The starting design is a 63-residue helical minibinder that lies against its target, an SH2 domain-containing protein from Rhabditida, mainly through its first two helices. All structures and binding effects described here come from computation and are not experimental findings.

Target sequence: MVAFFDWYFKLAEIINKYLYQMWMDGLIYGFCGKDEAEELLRSCPRSCLLVRFSDVDYGKVKISVRYRNGVLQHHWYDHTDLNARSLQKELLSNHKFSDIELIYPDINLEAALGSRQKRHGNRKPRILNPTPVYFDNQGAATSAF

Starting binder: EKNFNGYTAKEANVMGQVLVLVFLYKQSDSPEDKEFLKEQAKAVVKAGGEPAKKAKEFVKKVL

Backbone model:
Amino acid sequence: MVAFFDWYFKLAEIINKYLYQMWMDGLIYGFCGKDEAEELLRSCPRSCLLVRFSDVDYGKVKISVRYRNGVLQHHWYDHTDLNARSLQKELLSNHKFSDIELIYPDINLEAALGSRQKRHGNRKPRILNPTPVYFDNQGAATSAF
Amino acid sequence: EKNFNGYTAKEANVMGQVLVLVFLYKQSDSPEDKEFLKEQAKAVVKAGGEPAKKAKEFVKKVL
Repeated sequence: MVAFFDWYFKLAEIINKYLYQMWMDGLIYGFCGKDEAEELLRSCPRSCLLVRFSDVDYGKVKISVRYRNGVLQHHWYDHTDLNARSLQKELLSNHKFSDIELIYPDINLEAALGSRQKRHGNRKPRILNPTPVYFDNQGAATSAF
Repeated sequence: EKNFNGYTAKEANVMGQVLVLVFLYKQSDSPEDKEFLKEQAKAVVKAGGEPAKKAKEFVKKVL
């Protein structure tokens, strides 16, 4: 009972503390299951990552990626990871993302996250995942997000 | 269909997005950011259709 709202409030805290600017810039897709993330990434014309939240790994942000060669992978970051290195720096600097051109659906990764990142100039209202994301797993919570 | 504290999965998704936006709204000191977050919450509720009913009532109460 309590777990559902505690789950969402904990995510709100991690967004507010570590991801606020990315959220306000429309770079975070939102609640999205693994299978949906892969389907979305397959629809992209180029290498792409998608920033999403997990229901399985409490208090984590997930980065789903599709490389130029079509390979799909999923990474995750918790409070400790985000406190040690900002997600922006991680995405720009870690070699495992060097092949990635876009943030879903079509945002240029370097333009959005580069050292010259504008905080106010091009902000647009963005619906945080306007398509409902379902907990697809009828019997388990492991695949909901 | 699995319920979460009396919510369907669709209702939980919409409500979760709204809860995040309301939290950020209440934490912000920026009138511009507050207005952006309020508009985003309204857009989420509008896009959510029937599953957004509980979330709409919540937004109306707290924003």

On helix 1, binder Val20, Leu21, Phe23 and Leu24 cover a patch that includes target Ala12, Ile15, Asn16 and Trp23. On helix 2, binder Phe36 and Leu37 rest on target Met24, while binder Asp33 hydrogen-bonds to target Tyr20 and forms a salt bridge with target Arg123. Each mutant is made from, and compared with, the best design so far, called the parent sequence.

If the binder carried L19P and D33E, would its predicted binding get stronger? No, it would weaken greatly, and the mutant cannot be placed reliably on the target. Proline probably distorts helix 1 where binder Leu19 meets target Phe5 and Tyr8, and the longer glutamate may misalign the polar contacts of binder Asp33. Either mutation could be responsible.

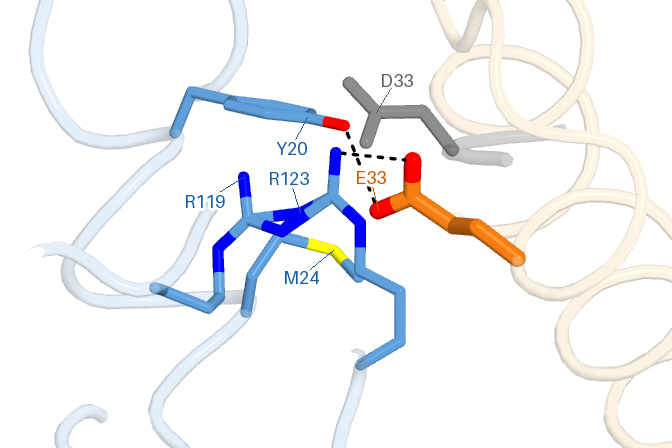
D33E is shown near target Tyr20, Met24 and Arg123, with the old side chain gray, the new one orange and target residues blue. Throughout, dashed lines are the polar contacts of just the one model drawn; the text counts only contacts that most of the models share.

Say we engineer L21I into the binder: gain, loss, or no real change? A predicted gain, and this mutant becomes the parent sequence. Binder Leu21 leans on target Trp23, whereas isoleucine only grazes it, and binder Phe36 loses its contact with target Lys124. These contacts do not explain the improvement.

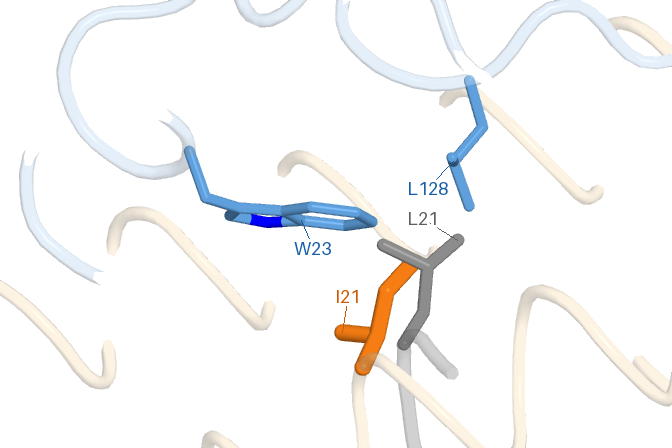
L21I is shown beside target Trp23 and Leu128.

What happens when the binder carries N13R, G16R, Q17H and F36E? Predicted binding improves, and all four mutations are carried forward. Binder positions 13 and 16, previously at the fringe of the interface, now both reach target Phe31 and form salt bridges with target Asp55, and binder Arg13 also pairs with target Glu36. Binder His17 lies against target Trp23 and Phe31, where glutamine met Leu128 and Asn129. Binder Glu36 keeps target Met24 but lets go of Pro125. The arginines plausibly suit this acidic and aromatic patch, although the binder also moves and no mutation is isolated.

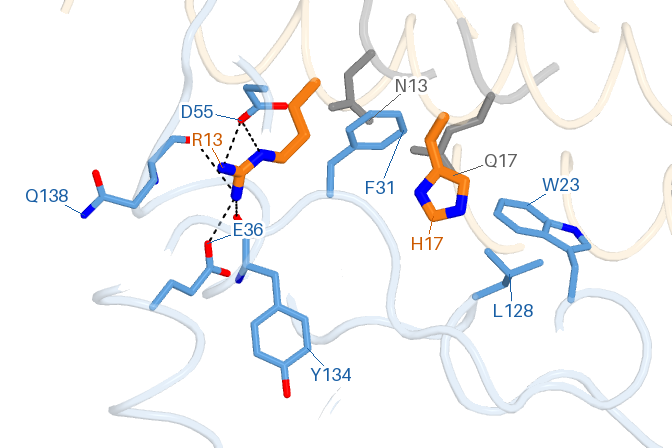
N13R and Q17H are shown with target Trp23, Phe31, Glu36 and Asp55.

Does the F4Y mutant retain less affinity than the parent sequence? No, it is predicted to retain about the same, and the mutation is not kept. The binder shifts, but neither ring at its position 4 holds a lasting contact, so the added hydroxyl seems to have little to work with.

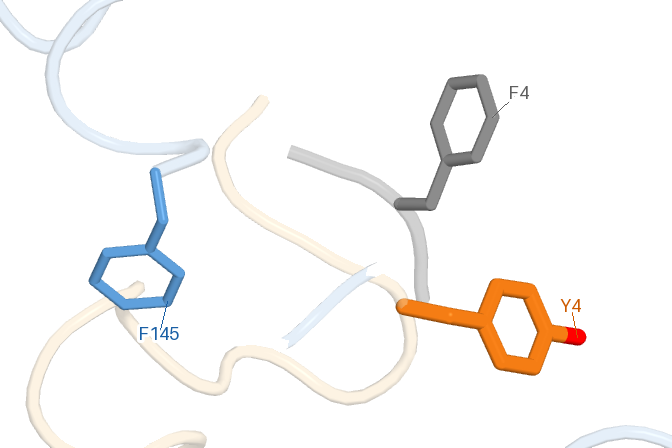
F4Y is shown with target Phe145.

Can you tell whether R13Y with H17N affects binding? It seems to: modelled binding weakens sharply. Binder Tyr13 touches target Phe31 and Asp55 but cannot make arginine's salt bridges. Binder Asn17 gains a hydrogen bond to the backbone of target Phe31 and gives up target Trp23. The lost charge is a likely cause, though both mutations may contribute.

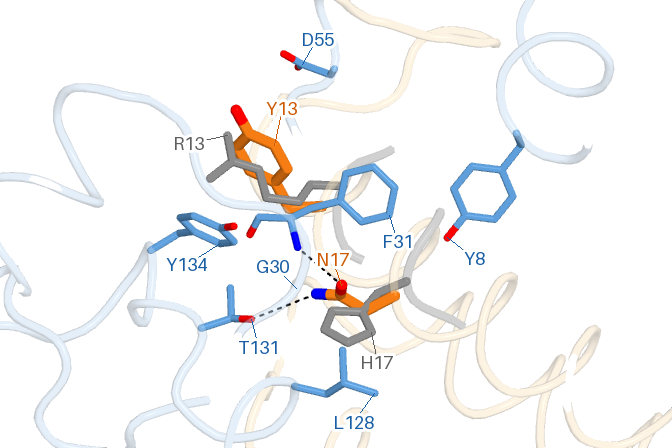
R13Y and H17N are shown near target Phe31, Asp55 and Leu128.

If the binder carried S28T and E36D, would it bind more strongly? Yes, according to the prediction, and both mutations join the parent sequence. Binder residue 28 still only brushes target Tyr20, and binder residue 36 still meets target Met24. The binder settles differently, but these unchanged contacts offer no clear reason for the gain.

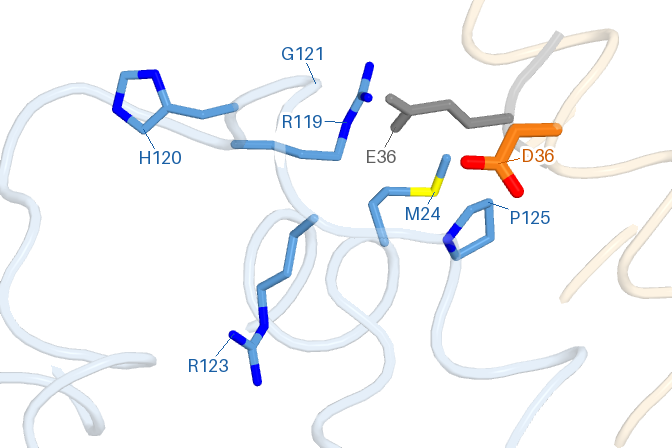
E36D is shown with target Met24, Arg119 and Arg123.

Say we introduce N3Y and Q40I: gain, loss, or no real change? A large predicted loss, with no dependable binding arrangement. Binder Gln40 hydrogen-bonds to target Trp23 in the parent sequence, which an isoleucine side chain cannot do. Since binder Asn3 has no regular partner, Q40I is the likelier cause, though it is not tested alone.

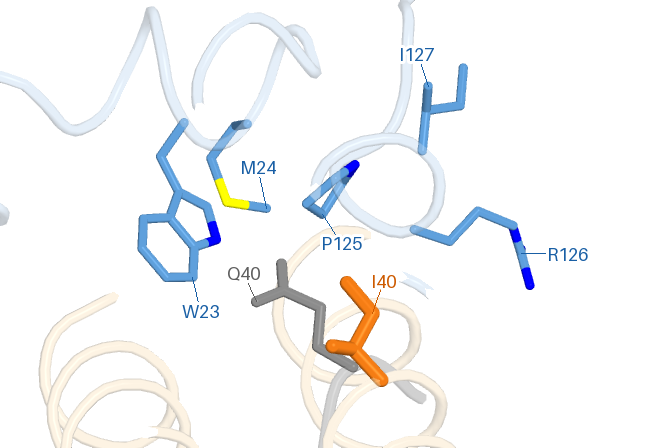
Q40I is shown near target Trp23, Met24 and Arg126.

What happens to binding when the binder carries R13W? It is expected to deteriorate badly. Binder Trp13 stays against target Phe31 and hydrogen-bonds to its backbone, but the binder moves and the salt bridges to target Glu36 and Asp55 disappear. This single mutation suggests that aromatic bulk cannot replace positive charge here, consistent with the tyrosine mutant.

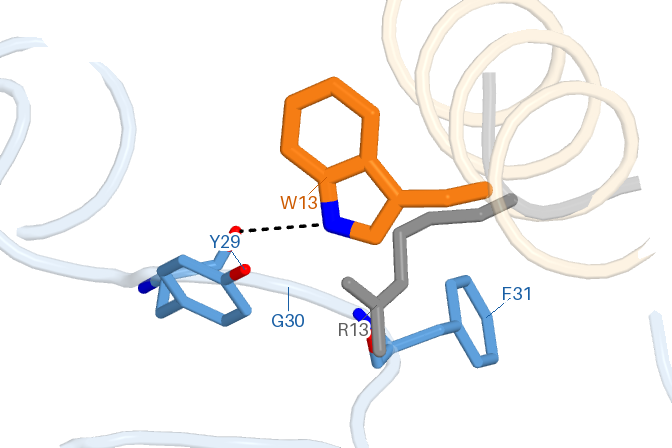
R13W is shown by target Tyr29, Gly30 and Phe31, with the old binder laid onto the new pose.

Does the A9F mutant hold less affinity than the parent sequence? No, its computed affinity is about the same, and alanine stays. Binder position 9 trades target Phe145 for target Asp55 as the binder shifts, apparently exchanging one contact for another of similar worth.

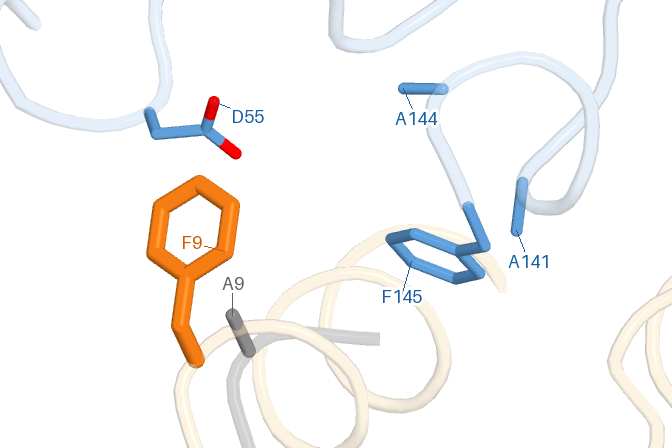
A9F is shown with target Asp55 and Phe145.

Does F23Y affect how well the binder binds? It doesn't appear to in the prediction, so the parent sequence stands. Either ring lies against target Tyr8, Ala12, Glu13 and Asn16, and the hydroxyl adds no hydrogen bond to the target.

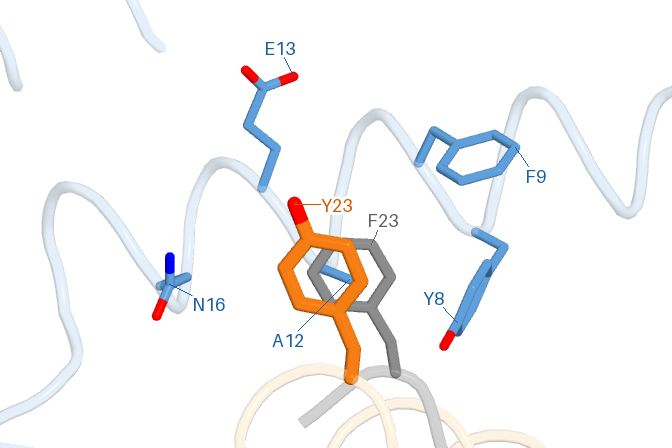
F23Y is shown among target Tyr8, Ala12, Glu13 and Asn16.

If the binder carried I21V and D36R, would its modelled binding get stronger? No, it would weaken instead. Binder Val21 skims target Trp23 as isoleucine does. Binder Arg36 keeps target Met24, hydrogen-bonds to its backbone and reaches target Pro125, so the contacts alone do not explain the loss. A positive charge may sit poorly near the target's arginines, or the smaller valine may matter.

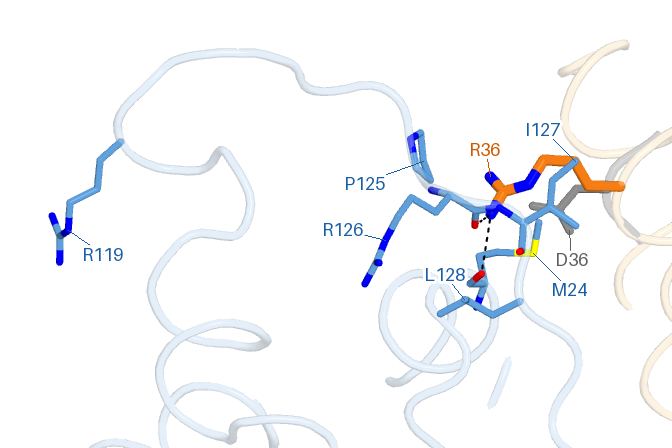
D36R is shown near target Met24, Arg119, Pro125 and Arg126.

Say we build in V14I and H17R: gain, loss, or no real change? A predicted loss. Binder Ile14 hardly reaches target Pro130, while binder Arg17 keeps target Trp23 and Phe31 and adds a hydrogen bond to the backbone of target Tyr29. As the binder shifts, however, its Arg13 loses the salt bridge to target Asp55, which may outweigh the new bond.

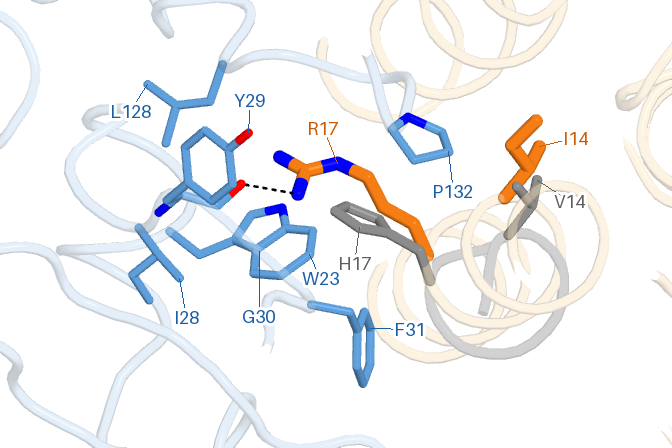
H17R and V14I are shown with target Trp23, Tyr29 and Phe31.

What happens when the binder carries F23Y together with P51N? Computed binding improves, and this mutant becomes the parent sequence. Binder Tyr23 now meets target Phe9 in place of Tyr8, keeping its other neighbours. Binder position 51, in helix 3, has no persistent target contact before or after. Because F23Y alone changes little, the gain presumably needs P51N, perhaps through an effect on the binder's fold.

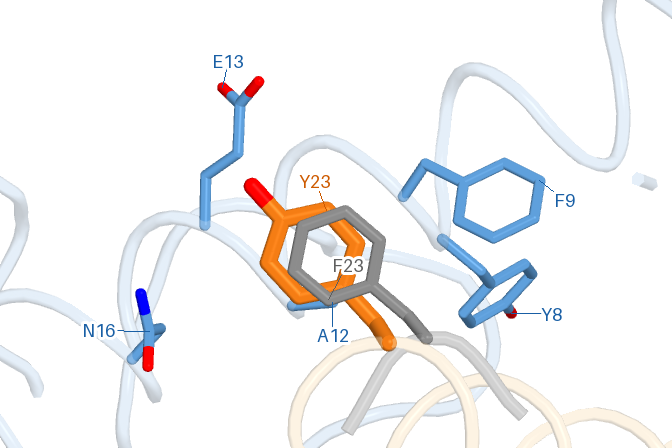
F23Y is shown among target Phe9, Ala12, Glu13 and Asn16.

Does a mutant with K2F, N5L, Y23N and N51Y retain less affinity? No, predicted affinity stays about level, and none of these is kept. Binder Asn23 gives up the ring's contacts but hydrogen-bonds to target Tyr8. Binder Phe2 and Tyr51 make only glancing contacts, and binder Leu5 makes no lasting one. Elsewhere, binder Phe4 finds target Phe4, while binder Arg13 loses a hydrogen bond to the backbone of target Phe31. Gains and losses may cancel.

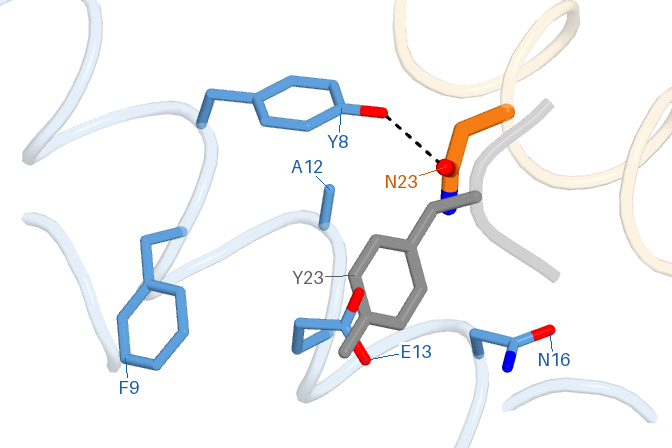
Y23N is shown near target Tyr8, Phe9 and Asn16.

Can you tell whether A9Y, K10R, D33I and G48L together affect binding? They seem to: predicted binding falls steeply, and the binder's placement becomes uncertain. Isoleucine cannot reproduce the bonds from binder Asp33 to target Tyr20 and Arg123, a plausible cause. The other three positions have little or no target contact in the parent sequence, but their larger side chains could also interfere.

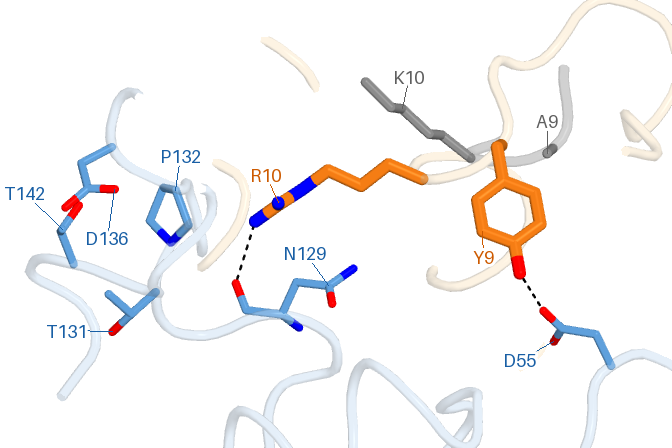
K10R and A9Y are shown with target Asp55, Asp136 and Thr142.

If the binder carried R16A and N51E, would binding get stronger? No, it is predicted to weaken. Binder Ala16 touches target Phe4, Trp7 and Phe31 but lacks arginine's salt bridge to target Asp55 and its contact with target Phe145. That probably costs something, although binder Glu51, which holds no target contact, may act indirectly.

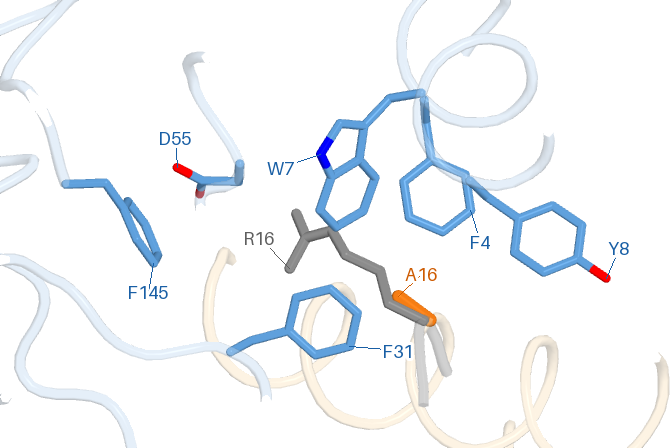
R16A is shown near target Trp7, Phe31, Asp55 and Phe145.

The best design overall carries N13R, G16R, Q17H, L21I, F23Y, S28T, F36D and P51N. It is predicted to bind far better than the starting design, with a confidently modelled interface.

Final binder: EKNFNGYTAKEARVMRHVLVIVYLYKQTDSPEDKEDLKEQAKAVVKAGGENAKKAKEFVKKVL

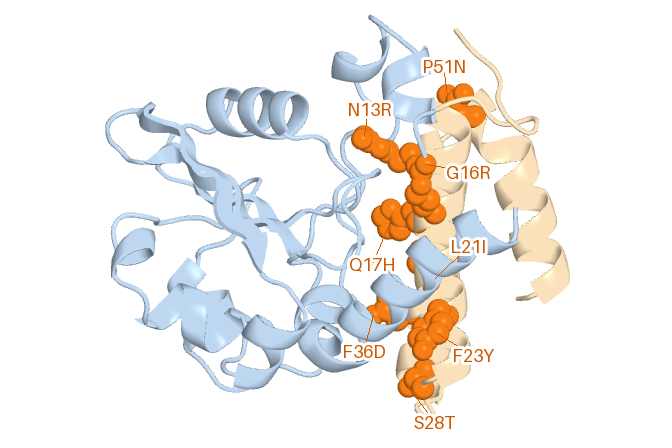
The final complex is shown with the target pale blue, the binder pale orange and the side chains that differ from the start as orange spheres.

Against this target, the predictions favor arginines at binder positions 13 and 16, lying on target Phe31 and pairing with target Asp55 and, from position 13, target Glu36. Binder His17 suits target Trp23 and Phe31. Nonpolar binder residues Leu19, Val20, Leu24 and Leu37 cover the target's helical surface, joined by Tyr23, though that position tolerates some change. On helix 2, the favored design has aspartates at 33 and 36 facing target Arg123, and glutamine at 40 hydrogen-bonding to target Trp23.

The clearest thing to avoid is an aromatic residue in place of binder Arg13. Combined mutants also argue, less firmly, against proline at binder position 19, alanine at 16, asparagine or arginine at 17, arginine at 36 and isoleucine at 33 or 40. Overall, the predictions favor a nonpolar centre flanked by charges that complement the target's.